User: The target is a YabP family protein: MFGKSKRPKDTMSVKDMTRLDKRPLKYVTMRDPETYKEVRLGENGAVNIMDGDFVLVCLGRDVMRCDLSEVRVGELMNLSGITVKGIDKGTSKEMSVIAYFADKF
The starting design is a 94-residue minibinder: SNEEGLNPEEKIILRAVRRRFGEAEEEMRQLIAAEVTEESIRRYLEIRDKSNELFSEVLRIKEKAENPHFRKYLMNVLMDFNDLYRRMRAAYVQ

The two are predicted to dock like this:
Amino acid sequence: MFGKSKRPKDTMSVKDMTRLDKRPLKYVTMRDPETYKEVRLGENGAVNIMDGDFVLVCLGRDVMRCDLSEVRVGELMNLSGITVKGIDKGTSKEMSVIAYFADKF
Amino acid sequence: SNEEGLNPEEKIILRAVRRRFGEAEEEMRQLIAAEVTEESIRRYLEIRDKSNELFSEVLRIKEKAENPHFRKYLMNVLMDFNDLYRRMRAAYVQ
């Protein structure tokens, strides 16, 4: 259980992340690493906390799924959304995305 | 360039956004560097409130924008601002 890297101070604890379960999302984006253009990964989604995973789901598919103990989630200002950085289980690659809450626009 | 693909109105807005965020970011850097005192806590609360209002205003502009270049530049400014804000908050809340 122990021996993992400490979570950065400006990110959510596991307890705080668990409170996001089922929180509705308007859409999820990432920044293209070459062009810096906004890439929309999905719309009309939710945060799901399940089986020790932090999951961003859009229209019934996983856009990103990370180990809850290792994912780094930060709050956007005014609680408008979250930033999510971690290794996506589906691709085994690190992803960095922004998820916008549906109830804040 | 940092304005490529924008029409004149978008350029005016983006320049104003960059100026306003830059001013707020400078105040945040000062608070991050300062010793935490009763006076600096009061400044933090004022900067927090102003910064949240500014962020929300610009986020709404981005959400209504259809030009992908304009959305890109606004997204970059918003994310840099948010990153600095979290550093300031970490210094004063935790």
How does it sit on the target?

Advisor: Its second and third helices lie against the target's strands and an adjoining loop. Binder Phe55, Phe81 and Tyr85 gather around Met77 in that loop, while binder Met75 and Met79 rest on the target's Ile98. Hydrogen bonds and salt bridges flank these nonpolar contacts. All structures and binding effects here are computed, so they are presumably reasonable guesses rather than measurements.

User: Call the best design so far the template. Does swapping binder Lys62 to Ile improve recognition of the target?

Advisor: No, predicted recognition worsens. Lys62, in helix 2, forms a salt bridge with target Glu38. Isoleucine has no charge to offer, which may be why this mutant cannot be placed reliably on the target.

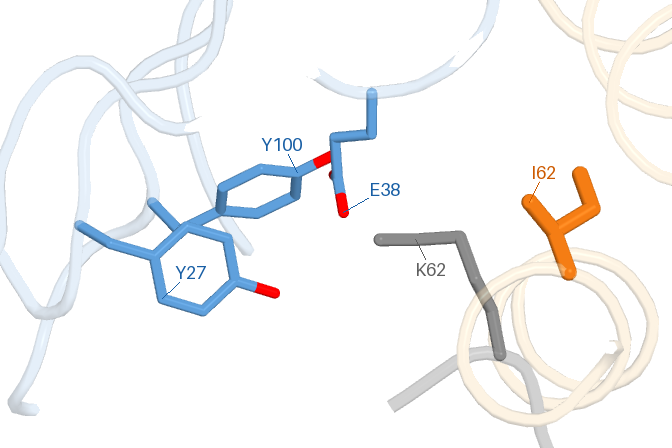
Lys62 to Ile near target Tyr27, Glu38 and Tyr100, with the old side chain gray, the new one orange and target residues blue. Each close-up shows one of several predicted models, with close polar atoms joined by dashes; some don't hold up in repeat predictions, and the text doesn't count them.

User: Which way does Asn76 to Ile shift affinity?

Advisor: Neither way; predicted affinity is about the same, and the template stays. This helix 3 position trades a hydrogen bond to target Arg31 for a glancing touch on Tyr36. Binder Ala90 also meets target Lys9, perhaps offsetting the loss.

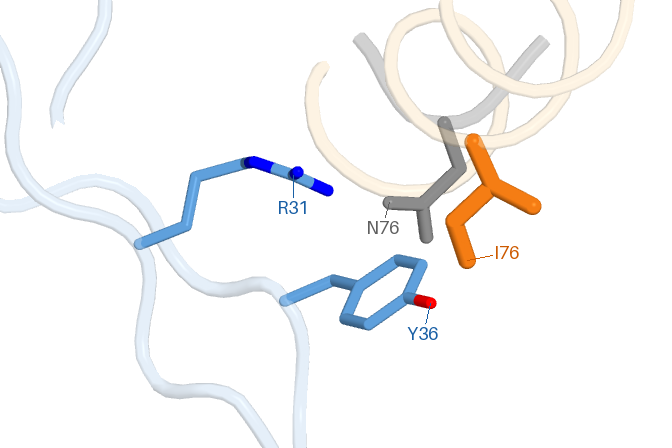
Asn76 to Ile beside target Arg31 and Tyr36.

User: Does Asn52 to Ser strengthen binding?

Advisor: Yes, modelled binding is far stronger, and this mutant becomes the template. Asn52, in helix 2, lies against target Asn78 and hydrogen-bonds to its backbone. Serine sits against target Met77 instead, as its binder neighbour Ser51 now does. The smaller side chain may let the helix settle better against the loop, outweighing the lost bond.

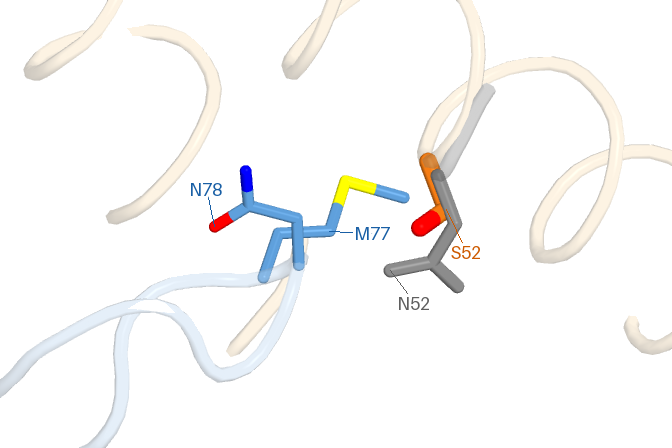
Asn52 to Ser beside target Met77 and Asn78.

User: Do Met28 to Gln and Asn82 to Thr together give stronger binding than the template's?

Advisor: No, binding is predicted to weaken. In helix 1, Met28 grazes target Met77, whereas glutamine finds no lasting contact. In helix 3, Thr82 keeps asparagine's contact with target Leu76 and its hydrogen bond to the Met77 backbone. The binder shifts on the target, but neither swap can be blamed alone.

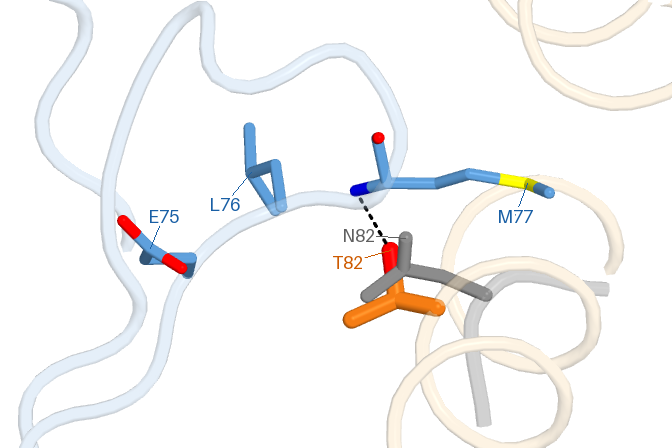
Asn82 to Thr beside target Glu75, Leu76 and Met77.

User: Does Arg86 to Glu confer better recognition?

Advisor: No, computed recognition is much worse. From helix 3, Arg86 touches target Asp10 and hydrogen-bonds to Thr83 and the backbone of Gly74 and Glu75. Glutamate loses those bonds and brings a negative charge close to Asp10, so repulsion probably adds to the cost.

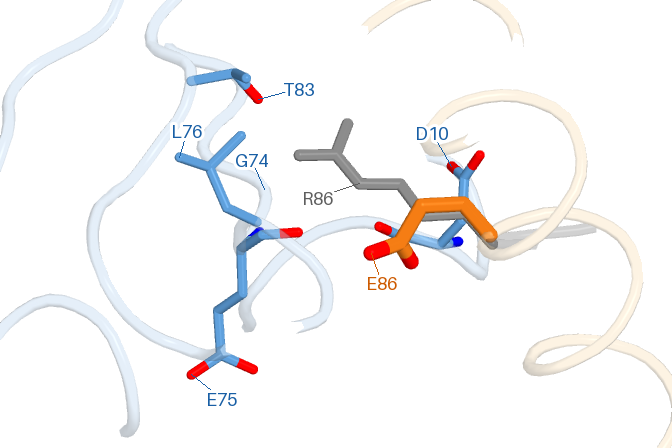
Arg86 to Glu among target Asp10, Gly74, Glu75, Leu76 and Thr83.

User: Predict how affinity moves with Lys72 to Arg plus Asn82 to Glu.

Advisor: Downward; a large drop is expected. Position 72, in helix 3, leans on target Tyr36 either way. Glu82 keeps the bond to the target's Met77 backbone and also presses on that residue, while binder Ser51 loses Met77 and binder Arg86 loses target Gly74. A longer, charged side chain at 82 may unsettle its surroundings, though the swaps are not separated.

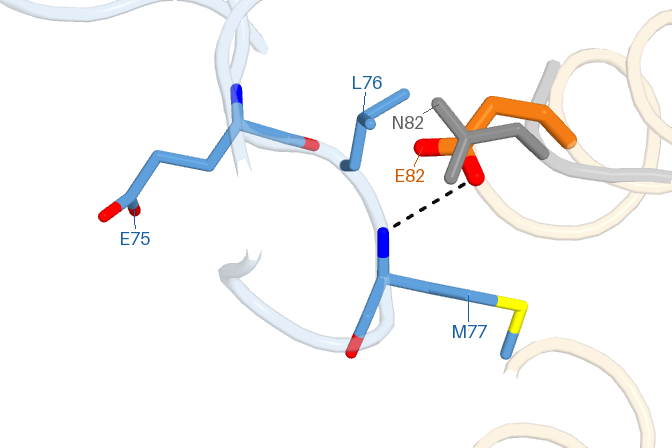
Asn82 to Glu beside target Glu75, Leu76 and Met77.

User: Does Asn82 to Trp alone strengthen binding?

Advisor: No, predicted binding gets far weaker, and no dependable arrangement of the complex emerges. Asparagine's compact amide bonds to the target backbone at Met77 while fitting against Leu76. A bulky indole probably cannot fit that space.

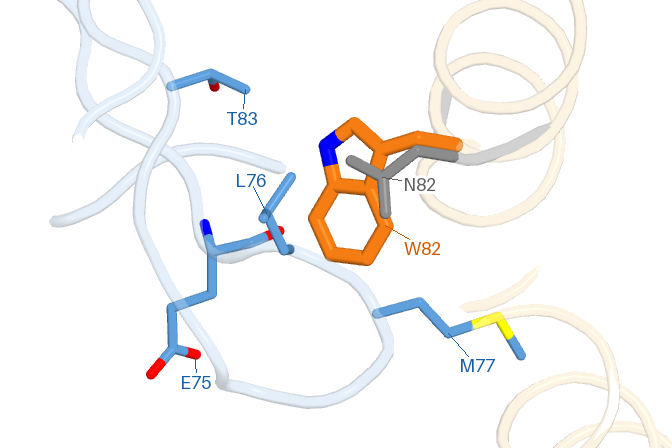
Asn82 to Trp, laid onto the template's pose, with target Glu75, Leu76, Met77 and Thr83.

User: Does Lys62 to Met bring stronger binding than the template has?

Advisor: No, modelled binding weakens greatly, and the binder's placement becomes uncertain. Methionine is long and flexible like lysine but cannot form the salt bridge to target Glu38. Together with the isoleucine mutant, this suggests that the charge is what matters.

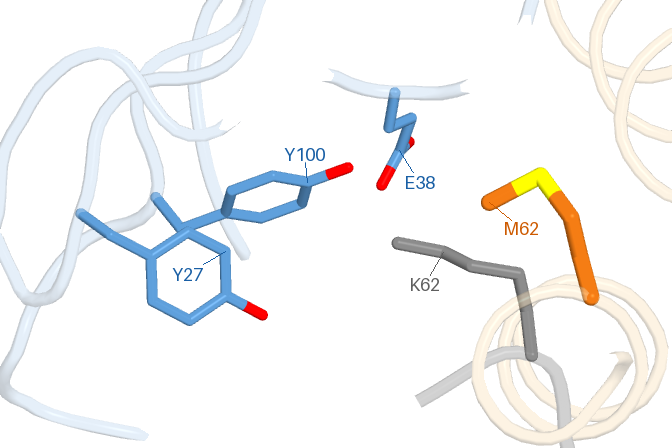
Lys62 to Met near target Tyr27, Glu38 and Tyr100.

User: Do His69 to Asp and Arg86 to Leu improve recognition?

Advisor: Yes, predicted recognition improves, and both swaps enter the template. His69, early in helix 3, has no stable partner, whereas aspartate forms a salt bridge with target Lys37. Leu86 gives up arginine's hydrogen bonds but still rests on target Gly74, and binder Arg89 gains a salt bridge to target Glu75. The new charge pairs may repay the lost bonds, but each swap's share is unknown.

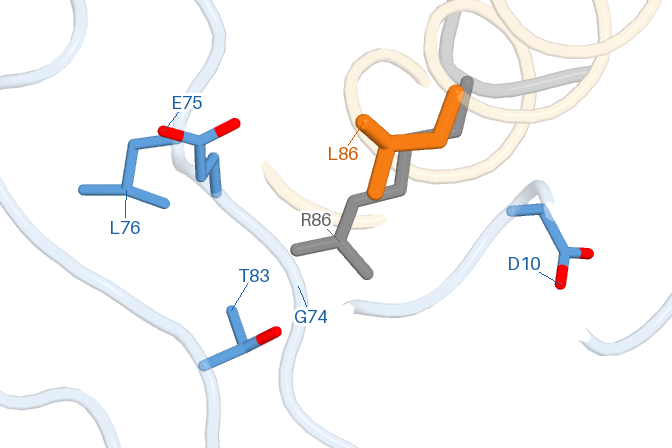
Arg86 to Leu among target Asp10, Gly74, Glu75, Leu76 and Thr83.

User: In which direction does Leu59 to His move affinity?

Advisor: Downward; affinity is expected to drop. Leu59, in helix 2, lies against target Tyr100. Histidine keeps that contact and adds a hydrogen bond to it, but burying a polar ring may cost more than the bond returns.

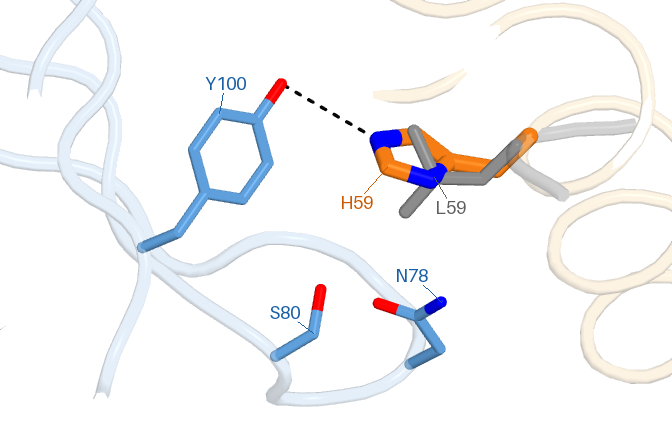
Leu59 to His near target Asn78, Ser80 and Tyr100.

User: Do Asn82 to Tyr and Ala90 to Arg strengthen binding?

Advisor: No, computed binding is much weaker, with no trustworthy fit to inspect. In the template, Asn82 bonds to the backbone of target Glu75 and Met77, and Ala90, late in helix 3, nestles against target Lys9 and Asp10. Both swaps add bulk. Crowding at 82 would echo the tryptophan mutant, although Arg90 may contribute.

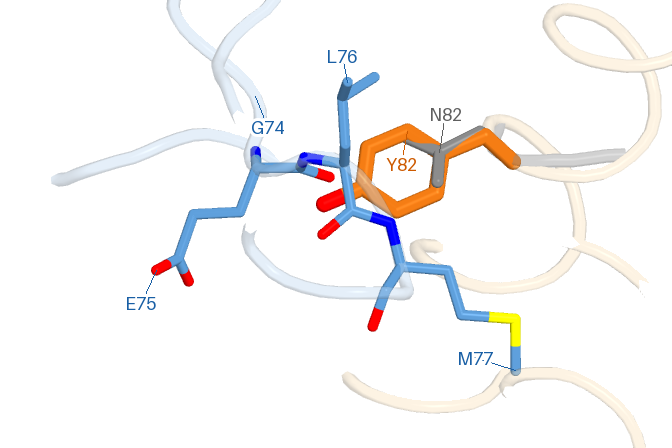
Asn82 to Tyr, laid onto the template's pose, with target Gly74, Glu75, Leu76 and Met77.

User: Does the Met75 to Ala mutant bind more strongly than the template?

Advisor: No, predicted binding weakens. Met75 reaches from helix 3 to Ile98 on a target strand, while alanine only brushes target Glu38. The lost nonpolar packing seems to outweigh a new salt bridge between binder Asp83 and target Lys85.

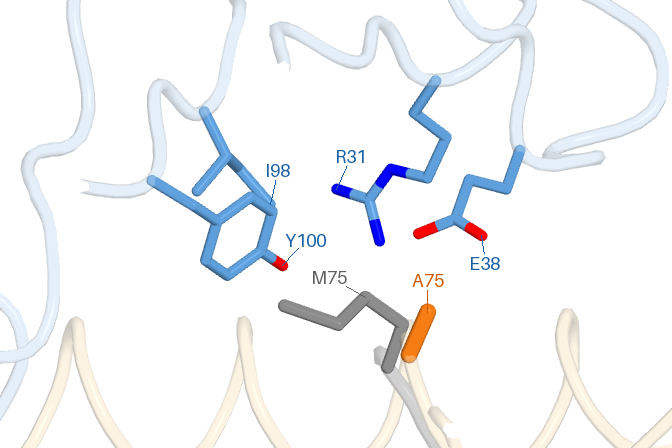
Met75 to Ala among target Arg31, Glu38, Ile98 and Tyr100.

User: Does Ala90 to Glu confer improved recognition?

Advisor: No, modelled recognition worsens. Alanine touches both Lys9 and Asp10 of the target, and glutamate keeps only Lys9, without forming a salt bridge. A larger, acidic side chain may be unwelcome so near Asp10.

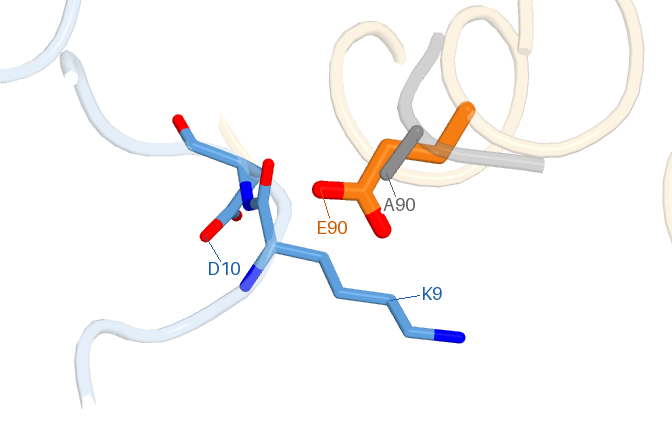
Ala90 to Glu beside target Lys9 and Asp10.

User: Predict the shift in affinity for Phe81 to Met with Asn82 to Thr.

Advisor: Downward; predicted affinity falls steeply, and where the mutant sits is unclear. In the template, these helix 3 neighbours hold the same stretch of target, Phe81 against Met77 and Asn82 along the backbone. Changing both may loosen that grip, but their separate effects are unknown.

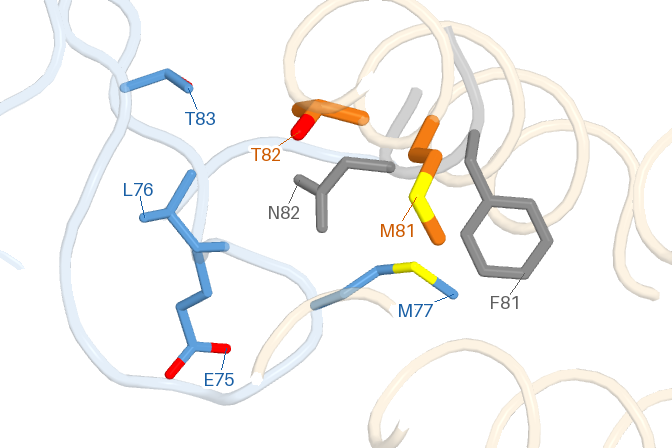
Phe81 to Met and Asn82 to Thr near target Glu75, Leu76, Met77 and Thr83.

User: Do Ser52 to Leu and Phe55 to Gln strengthen binding?

Advisor: No, binding is expected to be far weaker. Phe55, in helix 2, covers target Leu76, Met77 and Asn78. Glutamine bonds to the loop backbone but packs only against Met77, while Leu52 extends serine's Met77 contact to Asn78. Binder Ser56 loses its bond to Asn78, and binder Asp69 its bridge to target Lys37. Added bulk at 52 and the missing ring at 55 could each be responsible.

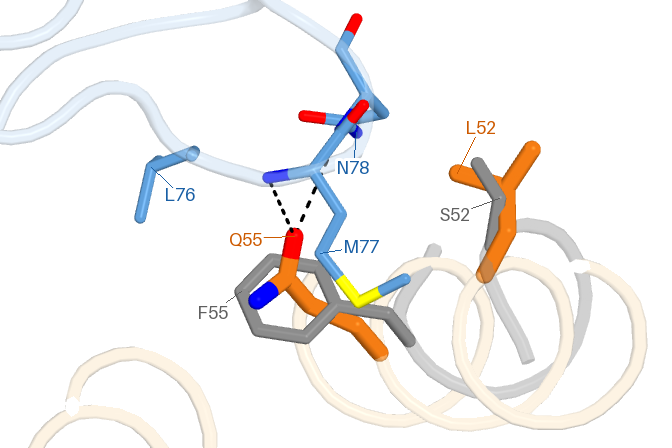
Ser52 to Leu and Phe55 to Gln beside target Leu76, Met77 and Asn78.

User: Do Met79 to Phe and Arg89 to Lys bring stronger binding than the template's?

Advisor: No, computed binding weakens. In helix 3, Lys89 preserves the salt bridge to target Glu75. Phe79 keeps target Ile98 but leaves Leu76 for Arg31, Lys85 and Ser96. Meanwhile binder Ser52 and Asp69 lose target Met77 and Lys37, respectively. The rigid ring may nudge the binder out of place, though it is not tried alone.

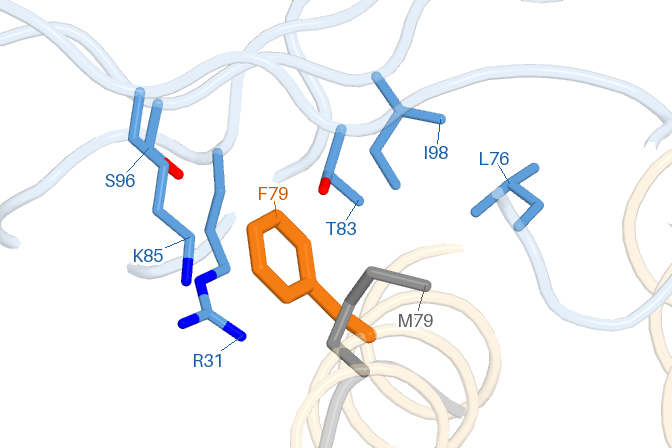
Met79 to Phe among target Arg31, Leu76, Thr83, Lys85, Ser96 and Ile98.

User: Does Lys72 to Ser improve recognition?

Advisor: Yes, predicted recognition improves, and the swap joins the template. Lysine lies against target Tyr36 and Lys37. Serine keeps the Lys37 contact and hydrogen-bonds to the backbone of target Glu38. Binder Asn76 also gains a bond to the Tyr36 backbone, and binder Met75 meets target Arg31 and Glu38. A short, neutral side chain plausibly lets helix 3 approach this strand more closely.

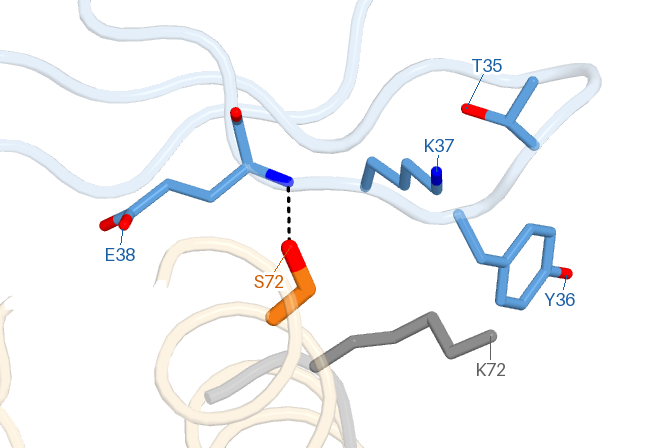
Lys72 to Ser beside target Thr35, Tyr36, Lys37 and Glu38.

User: Which way does Leu86 to Asn shift affinity?

Advisor: Downward; modelled affinity drops. Asparagine exchanges leucine's contact with target Gly74 for one with Asp10 and a hydrogen bond to the Glu75 backbone. That bond may not repay the lost packing and the cost of stripping water from the amide.

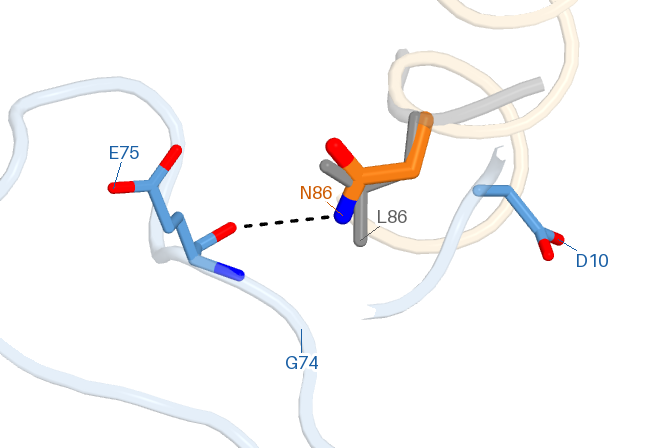
Leu86 to Asn near target Asp10, Gly74 and Glu75.

User: Which design comes out best overall?

Advisor: The template carrying Asn52 to Ser, His69 to Asp, Lys72 to Ser and Arg86 to Leu. It is predicted to bind far better than the starting design, with a confidently modelled interface.
Its sequence is: SNEEGLNPEEKIILRAVRRRFGEAEEEMRQLIAAEVTEESIRRYLEIRDKSSELFSEVLRIKEKAENPDFRSYLMNVLMDFNDLYLRMRAAYVQ

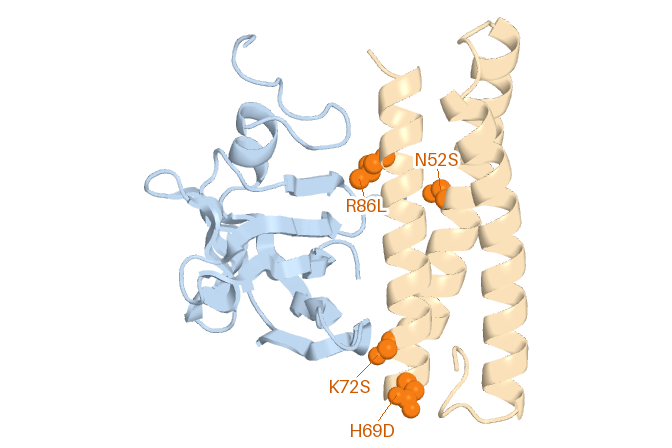
The whole final complex, with the target pale blue, the binder pale orange and side chains that differ from the start as orange spheres.

User: What does this target want from a binder?

Advisor: The predictions favor a close fit around the target's Met77 loop. The best design supplies aromatic rings at binder positions 55, 81 and 85, a small serine at 52, and asparagine at 82 to bond with the target backbone. Every mutant that changes 82 fares worse, although only tryptophan is tried alone, and the case for the rings rests on contacts and paired swaps.

Along the target's strands, they favor binder Lys62 opposite target Glu38, serine at 72 to reach the backbone, and nonpolar packing from binder Leu59, Met75, Leu86 and probably Met79. Binder Asp69 and Arg89 complement target Lys37 and Glu75, and alanine suits position 90.

They argue against removing the positive charge at 62, adding bulk at 82, trimming 75 to alanine, or placing acids at 86 or 90 near target Asp10. They also disfavor trading the leucines at 59 and 86 for polar side chains merely to gain a hydrogen bond.